The target is a carboxymuconolactone decarboxylase-like domain-containing protein, with this sequence: MNKVEKFNDYRTRMNEKIMAADNKVIKRFFNLDTNAYQQGALNVKTKEMLGLACSMVLRCDDCVKYHLGKCQECGVTDEEVYEVFAIANLIGGSIVIPHFRRAVEYWEELKIS

The starting binder is an antibody Fv, with these heavy and light variable domains: VH: QVQLVESGGGVVQPGRSLRLSCAASGFTVSNYSMHWVRQAPGKGLEWVAVIEHEGGMKYYADSVKGRFTISRDNSKNTLYLQMNSLRAEDTAVYYCARAEGPKGPGFRYMDIWGQGTMVTVSS VL: DIQMTQSPSTLSASVGDRVTITCRASQSIYLRLAWYQQKPGKAPKLLIYKASTLHSGVPLRFSGSGSGTEFTLTISSLQPDDFATYYCQQRSYPITFGQGTKVEIK

Predicted starting complex, target first:
Amino acid sequence: MNKVEKFNDYRTRMNEKIMAADNKVIKRFFNLDTNAYQQGALNVKTKEMLGLACSMVLRCDDCVKYHLGKCQECGVTDEEVYEVFAIANLIGGSIVIPHFRRAVEYWEELKIS
Amino acid sequence: QVQLVESGGGVVQPGRSLRLSCAASGFTVSNYSMHWVRQAPGKGLEWVAVIEHEGGMKYYADSVKGRFTISRDNSKNTLYLQMNSLRAEDTAVYYCARAEGPKGPGFRYMDIWGQGTMVTVSS
Amino acid sequence: DIQMTQSPSTLSASVGDRVTITCRASQSIYLRLAWYQQKPGKAPKLLIYKASTLHSGVPLRFSGSGSGTEFTLTISSLQPDDFATYYCQQRSYPITFGQGTKVEIK
């Protein structure tokens, strides 16, 4: 399996286990996440790019992978994604750069998935 | 065997509502992203909506956004399309389809299709 | 939104002919393209995904190529079962199909 398939498989399997715990607080948190990214005043494409930028500044590599996948699903272009990367790198400083490199690697893998 | 069967089509007047069902067998609906695709008589395919695997992110074509709602009932292994404020241009055969591949986002190639149900919107 | 344009709209061919159908995307979709076959009164069937990967059970005479904005479906030696309408599909939301190419017997 390539990096995208491995990540998606892992995330799906672990989320199934998380949801199977049948914990009310956990279920509500996941539902809030889904609702936040639905079409509203901002379209889904814009919201996923916002999530990507925030995730990079926070340096959560798995969050970055998830939002890059969603950006691909929404038709985000190379030009657009690099503008998001640029903003996140500017805000977070040089400590973002290692996460930026990993994000670029994953974005290139998405192109051939 | 893996199968999808649509039902609930019919003839309705503009402005009315209709609910389509898609019963799945041979696989679990909630493990796959599930789609509705329509085809007006003599025309090409038009994607309508998706409900993604797990957690249920929903996406709609602009032509139906705000009027149609995709949903599923995991206990009945069934996909639905609630169609409100129907218009003449909604007249089509409606197919449900399963996305191929592993569970999760990014799989939008439809490997299993139902045979369709006809919706006719006319005065 | 990504627009998909197929050509030709209609194609007349004889059994044994090599048939080529093209699909053009309005922006790069990399390899994110599928091809479907549809016969009258039937649901579409998936032929090819990821631009060039044959779906299970699809005859080897079908092949797909291309990347970016230009894609081709080729039938190397047309058979009677291949007279149908063919659609390309890009997979970003909103999902869009080409207008279709009808392959008819000459």

The site is largely helical. The heavy chain meets target T12, E16, T34, Y37, Q38, V44, K70 and E73, while the light chain covers Q72, E73, G75, D78 and the terminal stretch from K111 to S113. Numbering runs sequentially along each chain, and antibody residues are always marked heavy or light. All structures are models, and every effect on binding comes from a computed interface score rather than an experiment.

## Trial 1: Heavy 52 and 54

What do heavy E52D and E54I do, given that heavy E52 forms a salt bridge with target K70, near the like-charged E73, and heavy E54 only grazes T12 and N15?

The pair is inferior by the score, so the starting design stays. Neither new residue holds a steady contact. The shorter aspartate probably cannot reach K70, though the two mutations are not tested apart.

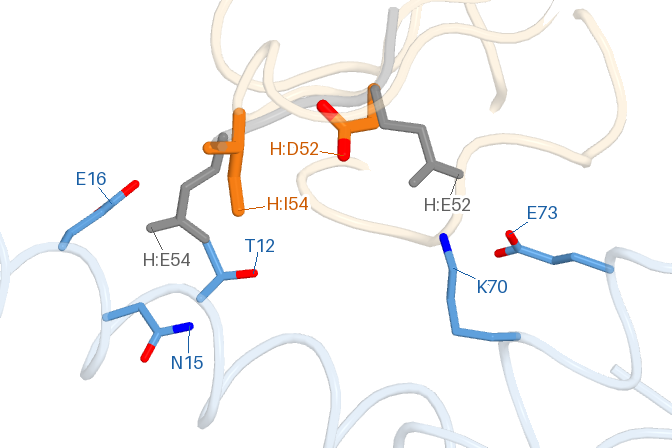
Heavy E52D and E54I near target T12, N15, K70 and E73, with old side chains gray, new ones orange and target residues blue. These views use one predicted model apiece and draw its polar contacts as dashes; the discussion ignores those that don't recur across predictions.

## Trial 2: Heavy 104

Heavy G104, in CDR-H3, has no steady contact with the target. What follows from G104Q?

It is predicted to stabilize the complex and is carried forward. The glutamine packs against E5 and hydrogen bonds to its backbone and to N8. Heavy H53, E54 and P105 also gain contacts, while heavy R108 loses its salt bridge to E73. A long, neutral amide seems well suited to this polar helix.

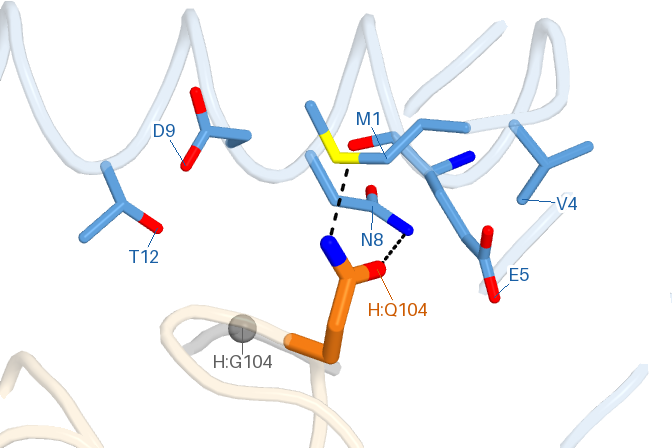
Heavy G104Q beside target E5, N8, D9 and T12.

## Trial 3: Three loops

How do heavy E52S, G55E and P105G fare with light R32S? Heavy E52 pairs with K70, heavy G55 brushes T34, heavy P105 rests on N8, and light R32 lies against Q72.

The combination is far inferior by the score. Heavy E55 forms salt bridges with R11 and K70 and a hydrogen bond with Y66, but the other three positions lose their contacts. Those losses plausibly outweigh the new charge pairs.

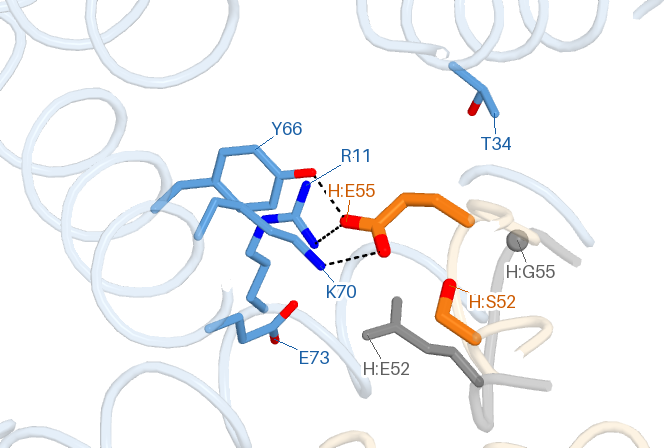
Heavy G55E and E52S with target R11, T34, Y66, K70 and E73.

## Trial 4: Light 91

Light R91 hydrogen bonds to the backbone of S113, the target's last residue. What does R91H change?

The mutation is predicted to be damaging. Histidine makes no steady contact, and likely lacks the reach and positive charge that suit arginine to the end of the target chain.

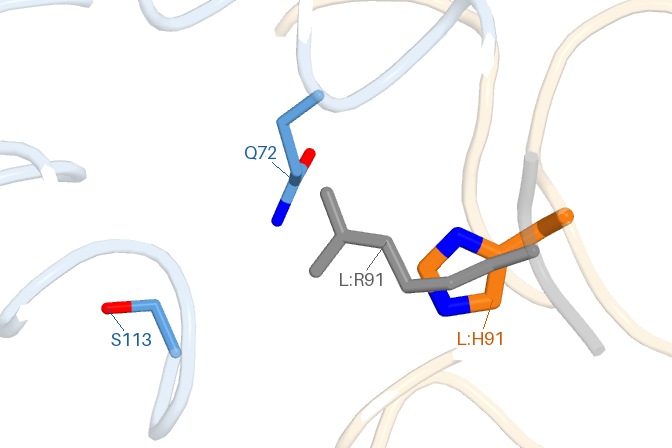
Light R91H near target Q72 and S113.

## Trial 5: Heavy 54 and light 31

Heavy E54 now pairs with R11, packs on T12 and hydrogen bonds to N15, while light L31 touches I112 and shares a backbone hydrogen bond with K111. What comes of heavy E54D with light L31F?

The pair is predicted to be tolerated, without gain, and is not kept. Heavy D54 loses its contacts and light F31 only skims K111. The contacts do not explain why this costs so little.

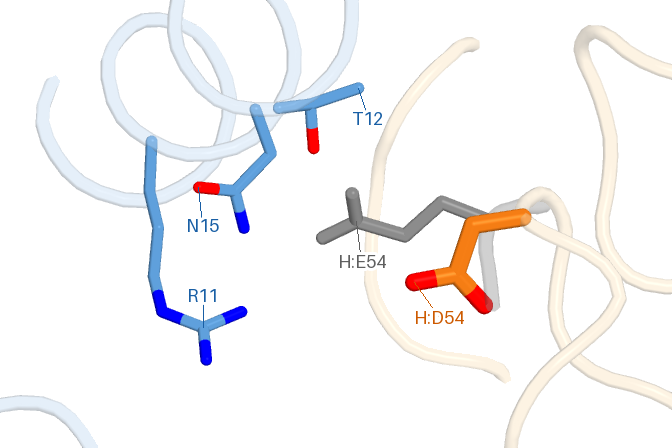
Heavy E54D with target R11, T12 and N15.

## Trial 6: Heavy 107 and light 50

What about heavy F107R and light K50T, which replace a ring lying against E73 and a lysine lying against S113?

Together they are predicted to destabilize the complex greatly. Heavy R107 forms a salt bridge with E5, but light T50 loses touch, and heavy H53 and E54 come away from T12. Added charge pairing apparently cannot replace the lost packing.

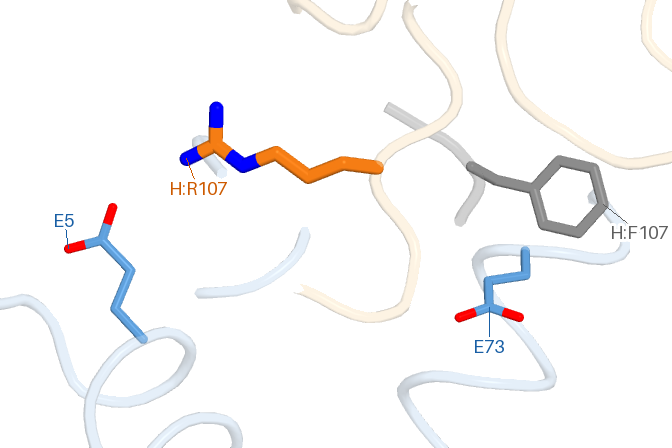
Heavy F107R with target E5 and E73.

## Trial 7: Heavy 54

Heavy E54 contacts R11, T12 and N15. What happens when E54Q removes its charge?

The score is essentially unchanged, and the best design so far stays. Glutamine packs on E16 instead, suggesting that the salt bridge to R11 contributes little.

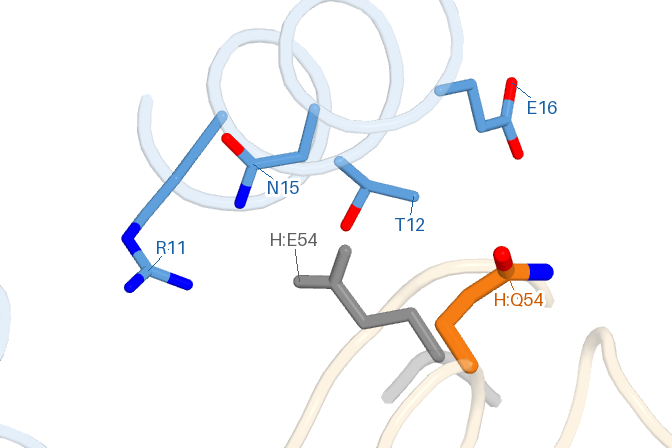
Heavy E54Q among target R11, T12, N15 and E16.

## Trial 8: Heavy 54, 103 and 104, light 95

What results from heavy E54D, K103F and Q104G with light I95A? Heavy E54 has its same three partners, heavy K103 touches T12 and pairs with E16, heavy Q104 holds E5 and N8, and light I95 has no steady contact.

This set is predicted to be very damaging. Heavy F103 keeps hold of T12, but the other three make no steady contact. Undoing the gain of trial 2 is a likely contributor.

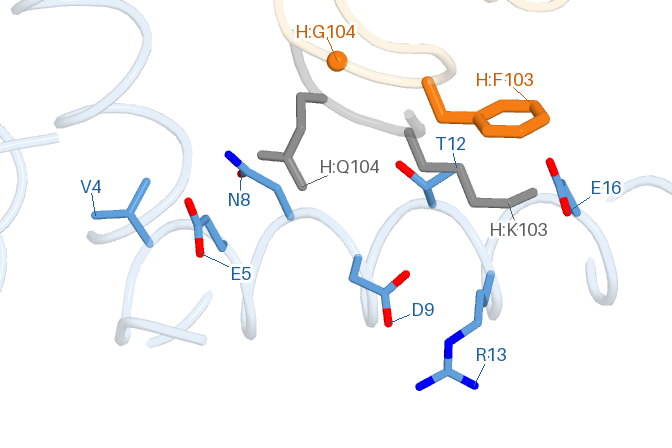
Heavy K103F and Q104G along target E5, N8, T12 and E16.

## Trial 9: Heavy 54 and 109

Where do heavy E54G and Y109F lead, when the glutamate engages R11, T12 and N15 and the tyrosine scarcely reaches S113?

They leave the score about level and are not adopted. Neither new residue contacts the target steadily, which again suggests that this glutamate is dispensable.

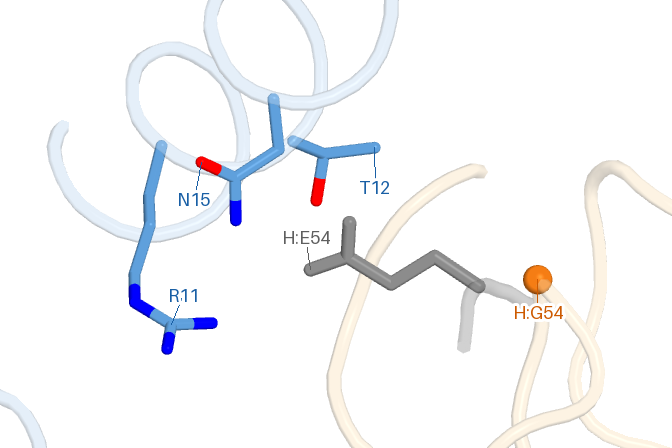
Heavy E54G near target R11, T12 and N15.

## Trial 10: CDR-H2 and CDR-H3

Heavy M57 rests on T34 and Q38, while heavy E54, K103 and Q104 line the target helix from E5 to E16. How does the complex respond to heavy E54D, M57K, K103G and Q104S?

It is predicted to be strongly destabilized. Heavy D54 pairs with R11, heavy K57 touches T34 and bonds to Y66, and the heavy G103 backbone bonds to T12. Heavy S104 makes no steady contact, probably being too short, though any of the four may share the cost.

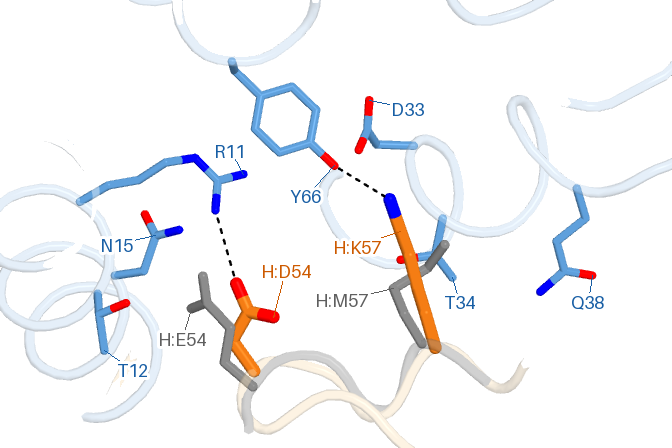
Heavy M57K and E54D with target R11, T34, Q38 and Y66.

## Trial 11: Heavy 29, 54 and 55, light 95

What do heavy V29F, E54Q and G55L bring with light I95T? Heavy V29 and light I95 have no steady contacts, heavy E54 meets R11, T12 and N15, and heavy G55 brushes T34.

The result is superior by the score, and all four are carried forward. Heavy Q54 packs on and hydrogen bonds to T12 and N15, heavy L55 reaches F30, and the other two remain out of contact. Since E54Q alone is neutral, leucine against the target's aromatic ring is a plausible source of the gain, but it is not isolated.

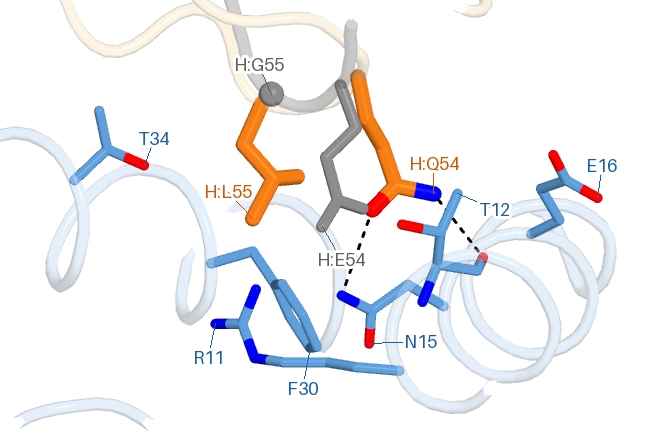
Heavy E54Q and G55L with target T12, N15, F30 and T34.

## Trial 12: Heavy 103 and light 92

Heavy K103 now only packs on T12, and light S92 hydrogen bonds to the backbone of Q72. What is the effect of heavy K103G with light S92G?

The pair is predicted to be advantageous and joins the best design so far. The heavy G103 backbone bonds to T12, light G92 grazes E73, and light K50 and R91 regain backbone partners at I112 and S113. The glycines may let the loops settle closer, though their shares cannot be separated.

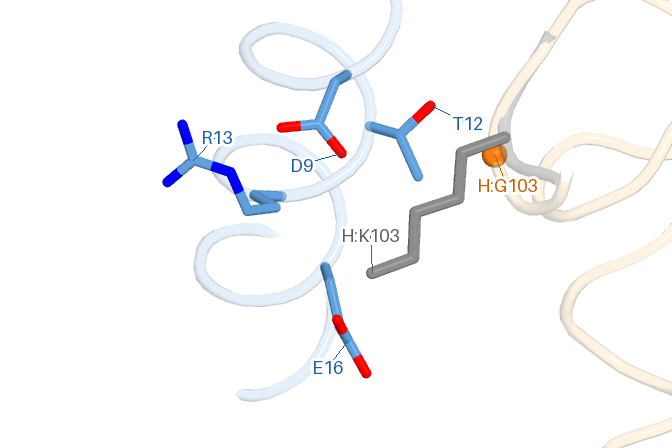
Heavy K103G beside target D9, T12, R13 and E16.

## Trial 13: Light 30

Light Y30 hydrogen bonds to D78 and packs against K111. How does Y30R compare?

By the score it is far inferior. Arginine gains a salt bridge with D78 but brings its positive charge close to K111. Tyrosine probably suits this mixed patch because it serves both neighbors without repelling either.

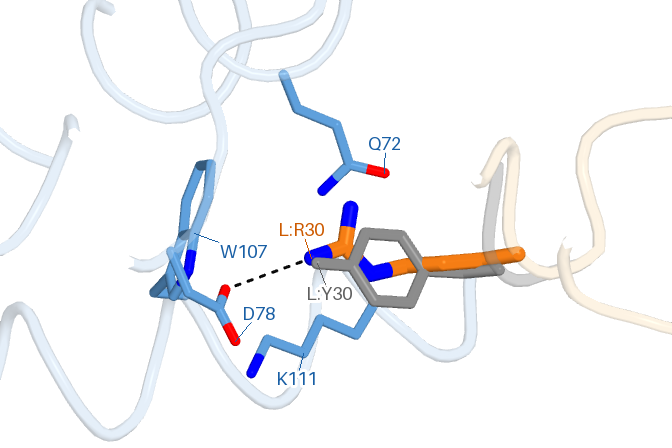
Light Y30R with target Q72, D78, W107 and K111.

## Trial 14: Heavy 52, 55, 103 and 104

What follows from heavy E52R, L55G, G103K and Q104G, at positions that touch K70, F30, T12, and E5 with N8, respectively?

The set is predicted to be severely damaging. The model cannot place the antibody reliably, so new contacts are unknown. Three mutations reverse earlier changes, and the arginine might be repelled by K70.

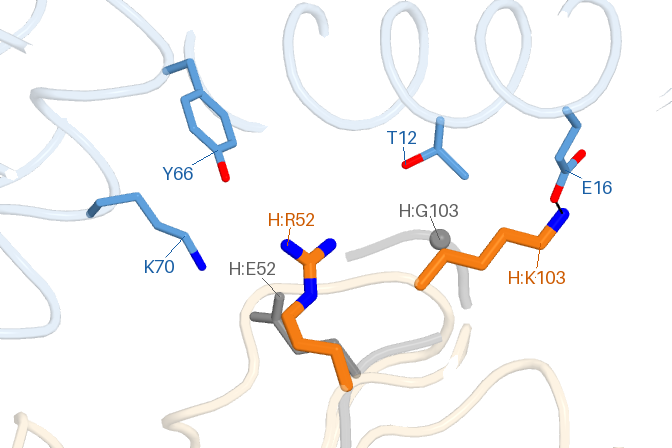
Heavy G103K and E52R with target T12, E16, Y66 and K70.

## Trial 15: Heavy 107

Heavy F107 packs against E73. What does the added hydroxyl of F107Y do?

It is predicted to destabilize the complex. Tyrosine only skims E73, and heavy Q104 loses its hold on E5. The hydroxyl may displace CDR-H3 from its seat.

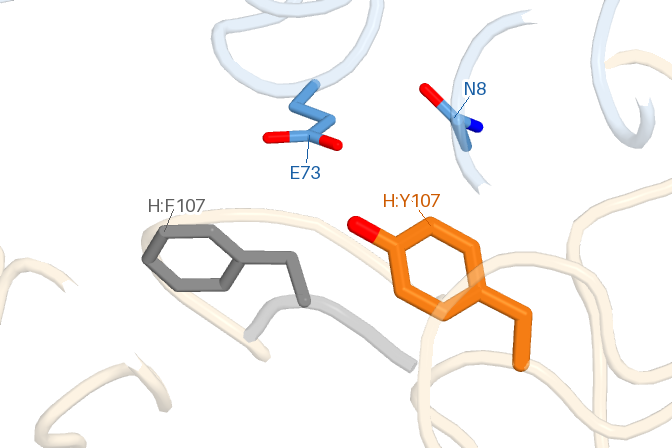
Heavy F107Y near target N8 and E73, with the old binder laid onto the new pose.

## Trial 16: Heavy 55

Heavy L55 lies against F30. What difference does L55F make?

The ring is predicted to be tolerated, with no real gain, so leucine stays. Phenylalanine packs on N15, M19 and F30, but heavy Q54 loses its hydrogen bond to N15. The two effects may cancel.

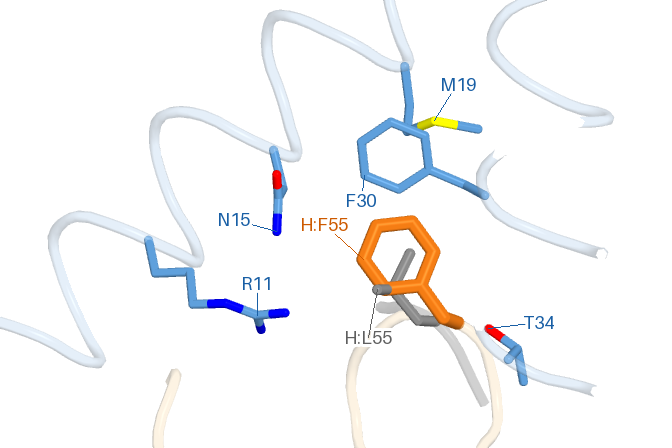
Heavy L55F among target N15, M19, F30 and T34.

## Trial 17: Heavy 104, light 55, 92 and 95

How does heavy Q104G fare with light H55Q, G92S and T95Q? Heavy Q104 holds E5 and N8, light G92 grazes E73, and light H55 and T95 have no steady contacts.

The variant is far inferior by the score. Light S92 recovers its bond to Q72 and both light glutamines stay out of contact, but heavy G104 merely brushes E5, and neighboring residues lose T12, N8 and E5. A loosened CDR-H3 is the likeliest cause.

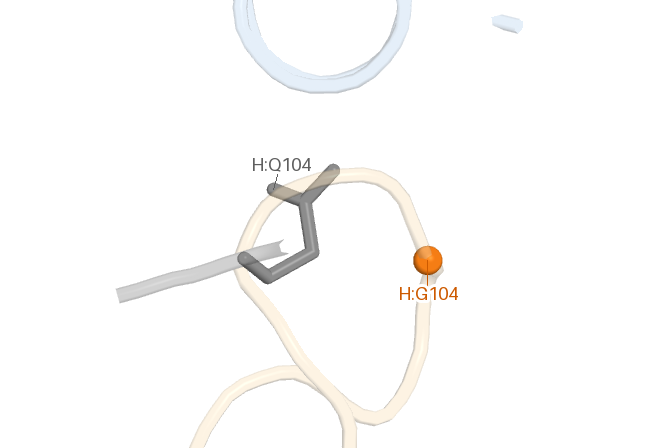
Heavy Q104G, with the old binder laid onto the new pose and no target residue close enough to draw.

## The design and its target

The best design overall comes from trial 12. It carries heavy V29F, E54Q, G55L, K103G and G104Q with light S92G and I95T, and is far superior to the start by the score, with a confidently modelled interface.

Its sequence is: VH: QVQLVESGGGVVQPGRSLRLSCAASGFTFSNYSMHWVRQAPGKGLEWVAVIEHQLGMKYYADSVKGRFTISRDNSKNTLYLQMNSLRAEDTAVYYCARAEGPGQPGFRYMDIWGQGTMVTVSS VL: DIQMTQSPSTLSASVGDRVTITCRASQSIYLRLAWYQQKPGKAPKLLIYKASTLHSGVPLRFSGSGSGTEFTLTISSLQPDDFATYYCQQRGYPTTFGQGTKVEIK

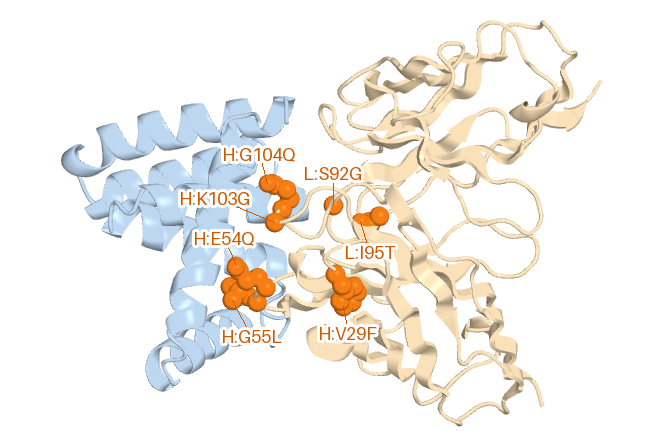
The final complex, with the target pale blue, the binder pale orange and side chains that differ from the start as orange spheres.

The predictions favor glutamine at heavy 104 against E5 and N8, the only gain traced to a single mutation. They also favor leucine or phenylalanine at heavy 55 against F30, phenylalanine at heavy 107 against E73, tyrosine at light 30 between D78 and K111, and arginine at light 91 by S113. Glutamate at heavy 52, facing K70, and glycines at heavy 103 and light 92 are supported only by combined mutations. Heavy 54 appears permissive.

The predictions argue against shortening heavy 52 or 104, adding a hydroxyl at heavy 107, and putting positive charge beside K111. On this target, a new salt bridge is not expected to pay if it costs established packing or sits next to a like charge.